Mutations in a minibinder against an ankyrin repeat protein

The target was an ankyrin repeat domain-containing protein from Actinomycetes.

Target sequence, possibly a single domain of the protein: MTDFDLSALRERAESGDETALDELIQLAVELGDMDELRRLADGGSADATDELIQLAGELGDMQELRRLADGGSSDAADQLIELATERDDLDELRRLADLGNITAAEQLAELTAE

Starting minibinder sequence: QTEKIERLERELEELLAALAAIEAAMAAVKASGKLSRKAKRKIVRQLQKERIPVKLRIIVVQRRLKRARQ

A model of the two together, with the target as the first chain:
Amino acid sequence: MTDFDLSALRERAESGDETALDELIQLAVELGDMDELRRLADGGSADATDELIQLAGELGDMQELRRLADGGSSDAADQLIELATERDDLDELRRLADLGNITAAEQLAELTAE
Amino acid sequence: QTEKIERLERELEELLAALAAIEAAMAAVKASGKLSRKAKRKIVRQLQKERIPVKLRIIVVQRRLKRARQ
């Protein structure tokens, strides 16, 4: 895909072409293009939001996952808990537990049990 | 103490088998010639959601084993 082809795809997606949007999302996933997925998610694409969460989890991008979780995404919160647990990030688990996340509270309790 | 360790070891084996099965299912979906690209993404996302509690439990059991074996 050349820059010209990508630009044309974006123009079609912006004009409401759902097939173009699906192709743009698929390409961003294949390329690992977080910026493109974020742009599409901020523009209102639920599919792009789901893919952004997934890619952030795969890349271990705690900052992106925290942003999405704080914005209300339960899926991003789950990914964040997984990464925090793997990394023994008790501060992150405590923060999520204090906000009412039951899974984070359970993980914190298990990781701090002696 | 030995009984606790044996119980945890059996649970870990079961969890690791479950993890491997989920990962194999994801690989099979990605390799499918029958599914659209969008359908593949949707199914893989669901399997990834199912994988999270398994991975979290594995970490807990591994830590409990480490403590029990000290």
């Amino acid at each position: 895909m050349t820059d010209f082809d990508l630009s044309a795809l974006r123009e079609r997606a912006e004009s409401g072409d759902e097939t173009a949007l699906d192709e743009l999302i698929q390409l961003a996933v294949e390329l690992g293009d977080m910026d493109e997925l974020r742009r599409l998610a901020d523009g209102g694409s639920a599919d792009a939001t789901d893919e952004l969460i997934q890619l952030a989890g795969e890349l271990g991008d705690m900052q992106e996952l925290r942003r999405l979780a704080d914005g209300g995404s339960s899926d991003a919160a789950d990914q964040l808990i997984e990464l925090a647990t793997e990394r023994d990030d008790l501060d992150e688990l405590r923060r999520l537990a204090d906000l009412g996340n039951i899974t984070a509270a359970e993980q914190l309790a298990e990781l701090t049990a002696e | 103490q030995t009984e606790k360790i044996e119980r945890l070891e059996r649970e870990l084996e079961e969890l690791l088998a479950a993890l491997a099965a989920i990962e194999a299912a994801m690989a099979a979906v990605k390799a499918s010639g029958k599914l659209s690209r969008k359908a593949k993404r949707k199914i893989v996302r669901q399997l990834q959601k199912e994988r999270i509690p398994v991975k979290l439990r594995i970490i807990v059991v591994q830590r409990r084993l480490k403590r029990a074996r000290q």

All structures and effects on binding described here were computed rather than measured, so they are best taken as informed guesses.

The predicted effect of R41H on binding, judged against the starting design, was a reduction. Arg41, on the binder's second helix, had formed a salt bridge with target Glu51 and a hydrogen bond to Gln26. The shorter, mostly uncharged histidine managed only a hydrogen bond to Glu51, and farther along, binder Gln48 lost its hydrogen bond to target Gln54 and binder Ile52 came away from Glu82. Those uncompensated losses may have been the cost. The starting design remained the reference.

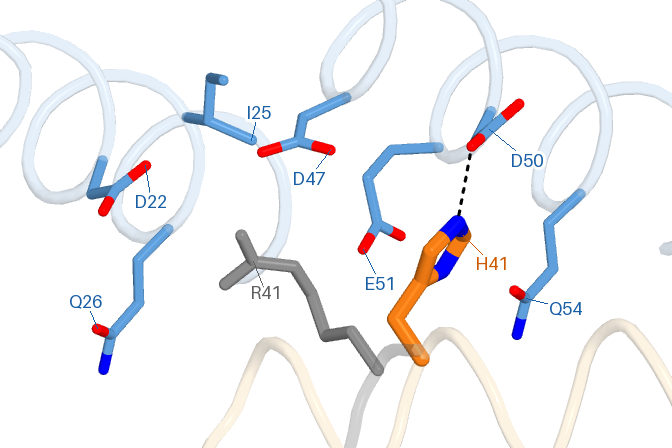
R41H near target Gln26, Glu51 and Gln54, with the old side chain in gray, the new one in orange and target residues in blue. Each close-up shows one of several predicted models, with close polar atoms joined by dashes; the discussion ignores those that don't recur across predictions.

With the I59T+V60A variant, the prediction was that it bound about as well as the reference. Both second-helix side chains kept their partners, Thr59 lying against target Thr85 and Ala60 against Glu110. These contacts apparently tolerated less hydrophobic bulk, but with no advantage the pair was not kept.

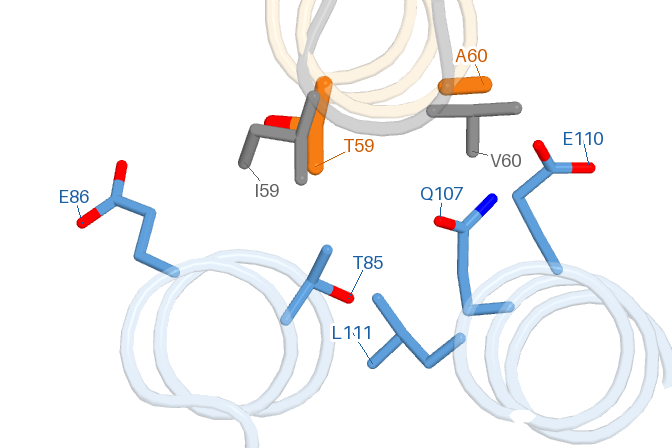
I59T+V60A, with target Thr85, Gln107, Glu110 and Leu111.

Variant R41V gave predicted affinity on a par with the reference and was set aside. Valine gave up the arginine's polar bonds to target Gln26 and Glu51 but nestled against Asp50, Glu51 and Gln54. Nearby salt bridges rearranged, and binder Lys30 reached target Glu58. A charge at position 41 thus seemed dispensable, perhaps because valine supplied packing that histidine had not.

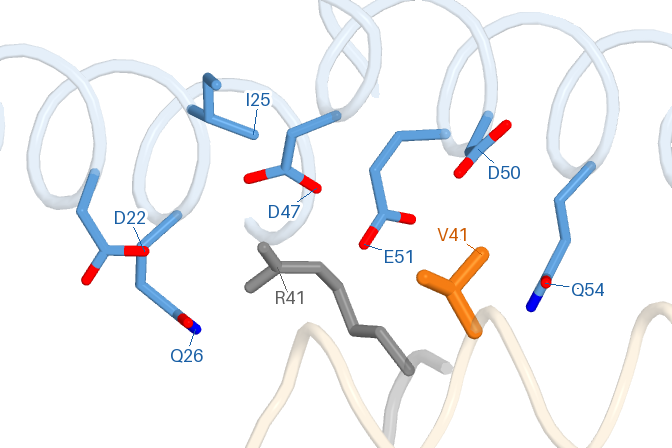
R41V, with target Gln26, Asp50, Glu51 and Gln54.

Judged against the reference, the computed effect of R64A was neutral. Near the end of the binder's second helix, Arg64 had paired with target Glu110, whereas alanine found no lasting partner. Exposed salt bridges often contribute little because water competes for both charges, and a new one between binder Lys38 and target Asp47 may also have compensated. Arg64 stayed.

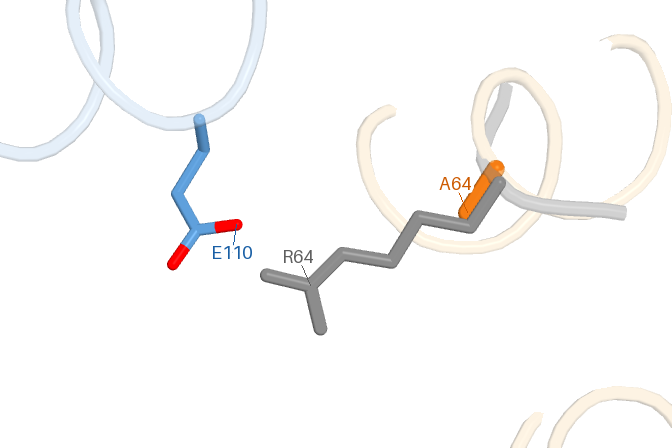
R64A, with target Glu110.

As for the P53M variant, it was predicted to bind the target better. Pro53 had sat within the binder's second helix without a steady hold on the target, and methionine only grazed target Asp78. Elsewhere the changes were mixed: binder Arg41 settled against Asp47, for instance, while binder Gln48 lost its hydrogen bond to Gln54. The contacts hardly explained the gain. Proline lacks the amide hydrogen that a regular helix needs, so its removal plausibly steadied the binding helix. This variant became the reference.

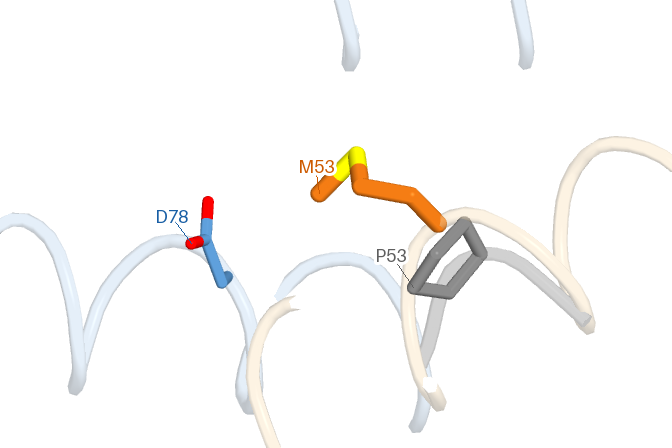
P53M, with target Asp78.

Variant R37N came out at parity in predicted affinity. At the beginning of the binder's second helix, asparagine preserved the contact with target Gln26 but dropped the salt bridge to Asp22. Neighbouring binder Lys38 took over that aspartate, which probably evened things out. The mutation was not carried forward.

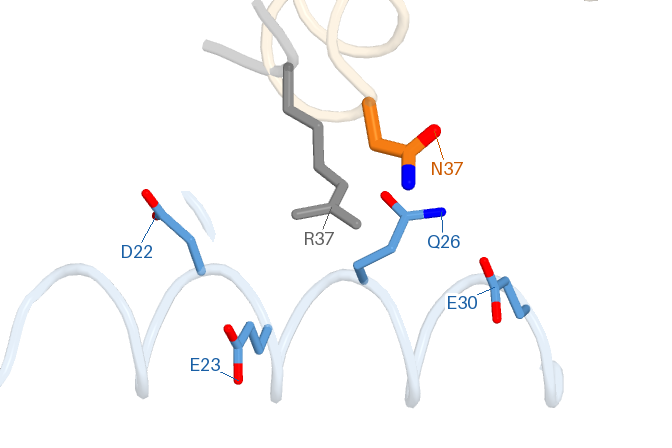
R37N, with target Asp22, Glu23, Gln26 and Glu30.

The modelled effect of K49R+M53A on binding was neutral, leaving the reference unchanged. Binder Lys49 had bridged target Asp75 and Asp78, while arginine held only Asp75, and Ala53 lost the methionine's faint touch on Asp78. That alanine was tolerated fitted the idea that position 53 mainly needed to be rid of proline, although the paired mutations could have masked each other.

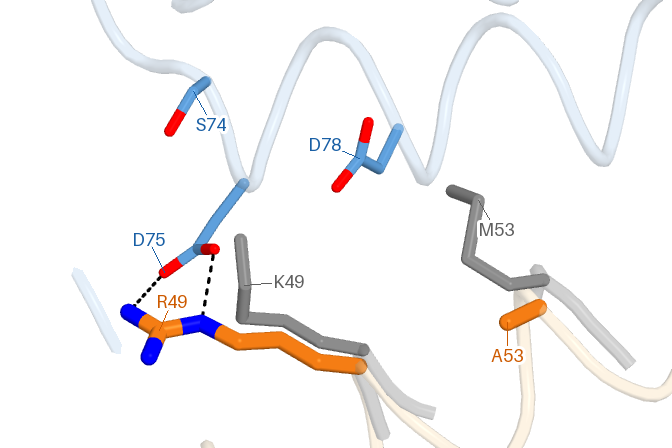
K49R+M53A, with target Ser74, Asp75 and Asp78.

The story with I52E was that it was predicted to bind far worse. In the middle of the binding helix, Ile52 had been lodged among target Asp78, Gln79 and Glu82. With glutamate there, the binder could no longer be placed reliably on the target, so there were no new contacts to read. Presumably a carboxylate between acidic side chains brought repulsion as well as removing a snug nonpolar contact. Ile52 was retained.

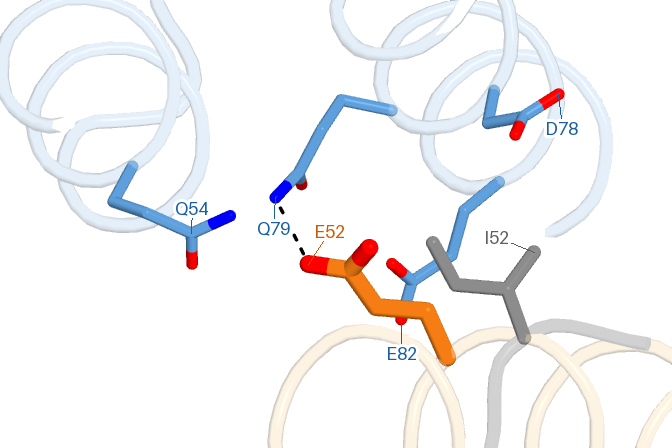
I52E, with target Gln54, Asp78, Gln79 and Glu82.

Variant V60K yielded no real change in predicted affinity and was not adopted. Binder Lys60 rested against target Glu110 as valine had, without forming the salt bridge that their charges might suggest. Along with the earlier alanine, this implied that position 60 was fairly indifferent to size and charge.

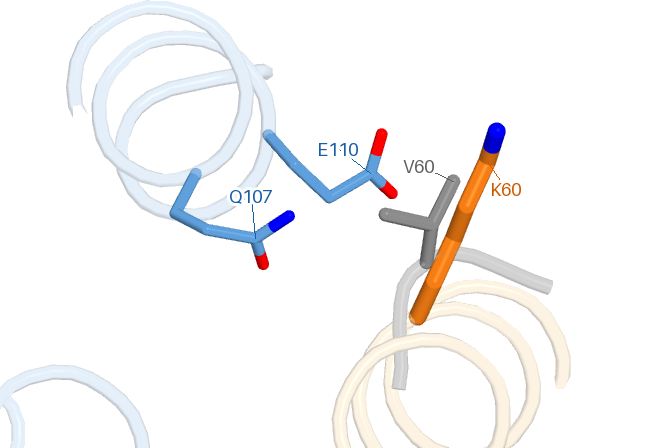
V60K, with target Gln107 and Glu110.

The predicted effect of I59K+R63F, set against the reference, was an improvement. Binder Lys59 maintained the isoleucine's contact with target Thr85 and added a salt bridge to Asp88. One turn along, Phe63 replaced arginine against target Leu111, offering a nonpolar ring to a rare hydrophobic side chain on this acidic face. A backbone hydrogen bond also appeared between binder Leu56 and target Gln107, while binder Lys55 let go of Glu86. Either mutation could have supplied the gain, and both went into the new reference alongside P53M.

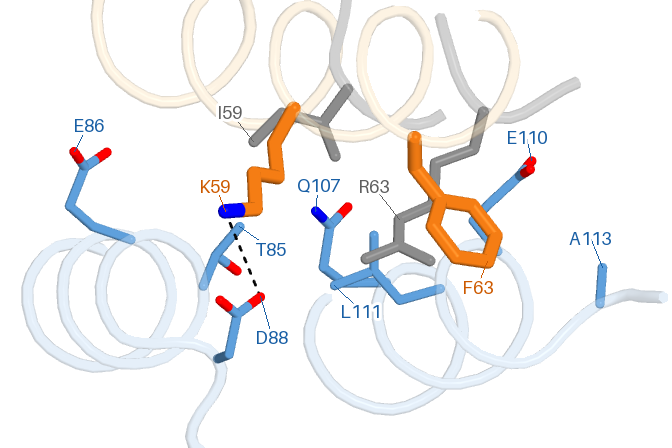
I59K+R63F, with target Thr85, Asp88, Gln107 and Leu111.

When R37N came up again on this background, the variant was expected to bind about the same. Binder Arg37 was by now only leaning on target Gln26, and asparagine did likewise, so there seemed little to lose. Binder Arg41 gained a hydrogen bond to Gln26, while binder Arg45 lost its pairing with Asp75. The reference stood.

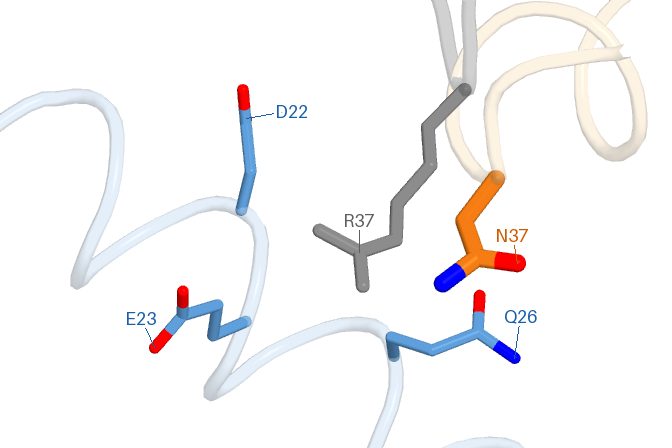
R37N, with target Asp22, Glu23 and Gln26.

Variant I52A+K55Y led to a large loss of predicted affinity and was discarded. Binder Ala52 still touched target Glu82 but no longer reached Asp78 or Gln79, and Tyr55 left the lysine's place at Glu82 to lie against Glu86 and hydrogen-bond to it. The whole binder shifted, with its Arg45 and Lys49 losing their salt bridges to target Asp50 and Asp75. Given I52E, the missing isoleucine was the natural suspect, but the bulky tyrosine could have contributed.

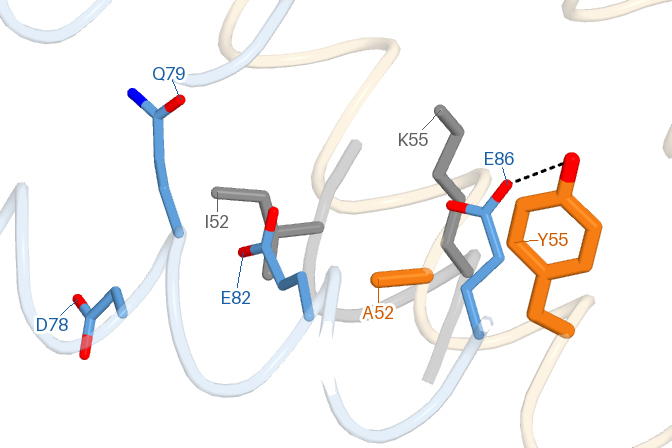
I52A+K55Y, with target Asp78, Gln79, Glu82 and Glu86.

On its own, K49R had a neutral effect on computed binding. Binder Lys49 had formed a salt bridge with target Asp75, whereas arginine merely brushed Asp78. Positive charge near these aspartates may have sufficed without a particular pairing, though no uncharged residue was tried here. Lysine remained in the reference.

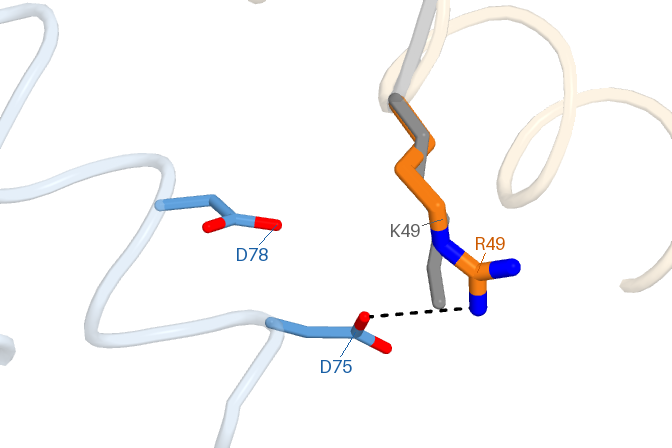
K49R, with target Asp75 and Asp78.

For the R41Y+R67H variant, the upshot was about the same predicted binding. Binder Arg41 had been salt-bridged to target Asp22, Asp47 and Glu51; tyrosine instead lay against Asp50 and Gln54 and hydrogen-bonded to Asp75, while binder Arg37 moved in on Asp47 and Glu51. At the helix's far end, His67 lost the arginine's link to target Glu114. As with valine at position 41, new packing may have offset the lost charge pairs. Neither mutation was kept.

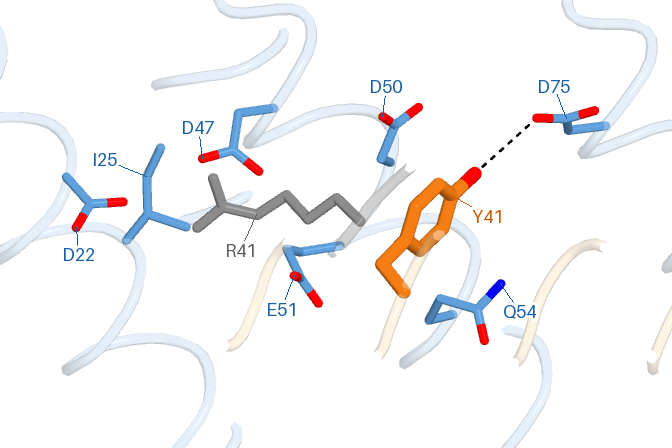
R41Y, with target Asp22, Asp47, Asp50, Glu51, Gln54 and Asp75.

Variant R45N+K59L brought a steep fall in predicted affinity. Binder Arg45 had stretched along target Asp50 and formed salt bridges with it and Asp75, but the short, neutral asparagine scarcely reached Asp50 and Gln54. Binder Leu59 stayed against target Thr85 and forfeited the bridge to Asp88. Since uncharged isoleucine and threonine had both been workable at position 59, losing Arg45 was the likelier cause, although no variant isolated it. The reference was unchanged.

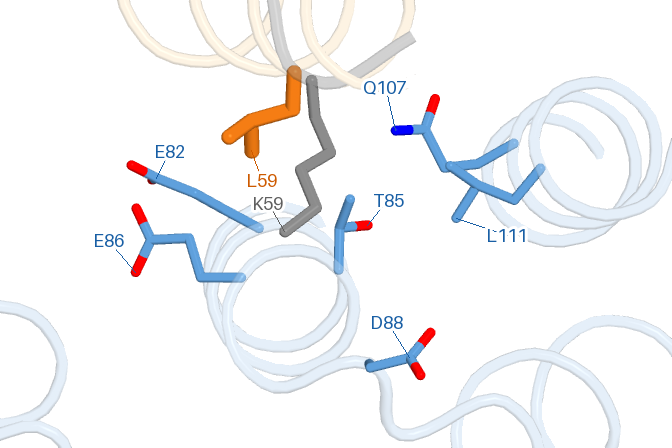
K59L, with target Thr85, Glu86, Asp88 and Leu111.

Relative to the reference, the expected effect of K38R was neutral. Early in the binding helix, either side chain made a salt bridge with target Asp47, which seemed to accept an amino or a guanidinium group equally. Lys38 was left in place.

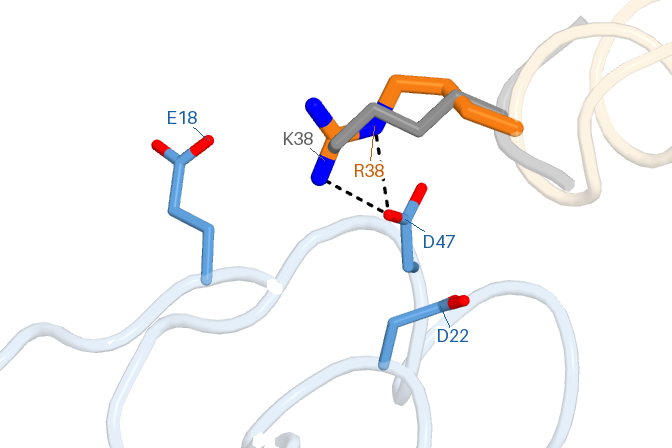
K38R, with target Glu18, Asp22 and Asp47.

With the K55V variant, the prediction was better binding. Binder Lys55 had been lying against target Glu82 without a salt bridge, and valine preserved that contact with a compact nonpolar side chain. Binder Arg51 now paired with Glu82 and binder Gln48 regained its hydrogen bond to Gln54, though binder Leu56 drew away from Glu82. Removing the lysine may have freed the glutamate for Arg51, making the benefit partly indirect. The mutation was carried forward.

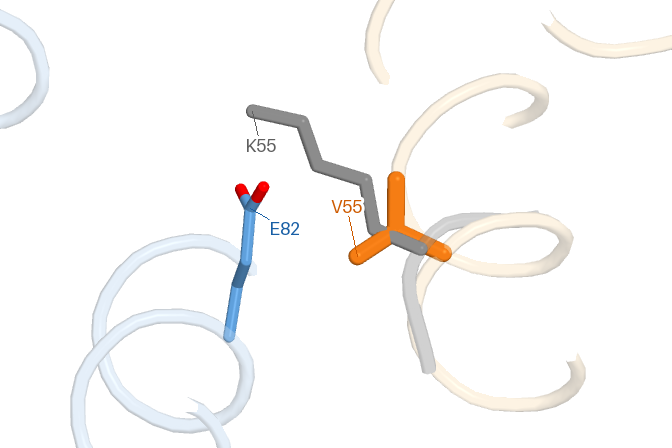
K55V, with target Glu82.

The best design overall was therefore P53M+K55V+I59K+R63F. It was predicted to bind far better than the starting design, and its interface was modelled with confidence.

Final sequence: QTEKIERLERELEELLAALAAIEAAMAAVKASGKLSRKAKRKIVRQLQKERIMVVLRIKVVQFRLKRARQ

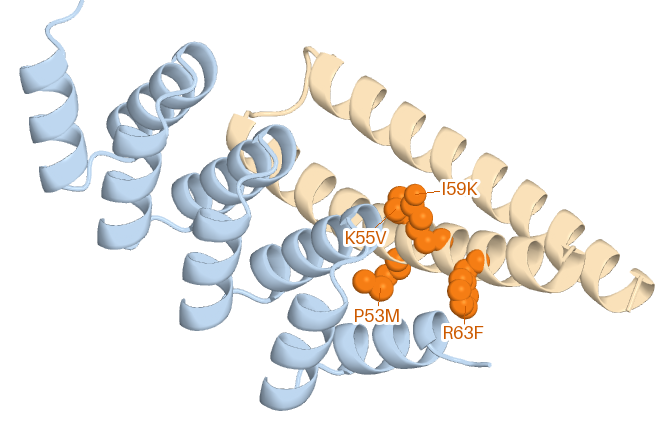
The final complex, with the target in pale blue, the binder in pale orange and the side chains of P53M+K55V+I59K+R63F as orange spheres.

Taken together, the predictions favored a long, positively charged helix laid across the target's acidic helices, with nonpolar side chains at its centre. Binder Ile52 had the strongest claim to be an anchor, fitting among target Asp78, Gln79 and Glu82. Binder Arg45, long and basic enough to pair with Asp50 and Asp75, was probably another. Binder Leu56 lay against target Ile81, Thr85 and Gln107, but was never mutated. Around this core, the favored choices were a helix-friendly residue at 53, a small hydrophobic one at 55, and Lys59 together with Phe63 facing target Thr85 and Leu111. The lysine's bridge to Asp88 was absent from the final model, so it may not have been essential.

Binder positions 37, 38, 49, 60, 64 and 67 tolerated the substitutions tried, and position 41 accepted arginine or a residue that fitted against target Asp50 and Gln54. The predictions argued against proline at 53, histidine at 41 and above all an acidic residue at 52. With less certainty, because those mutations came in pairs, they also argued against shrinking Ile52 or trading Arg45 for a short, neutral side chain.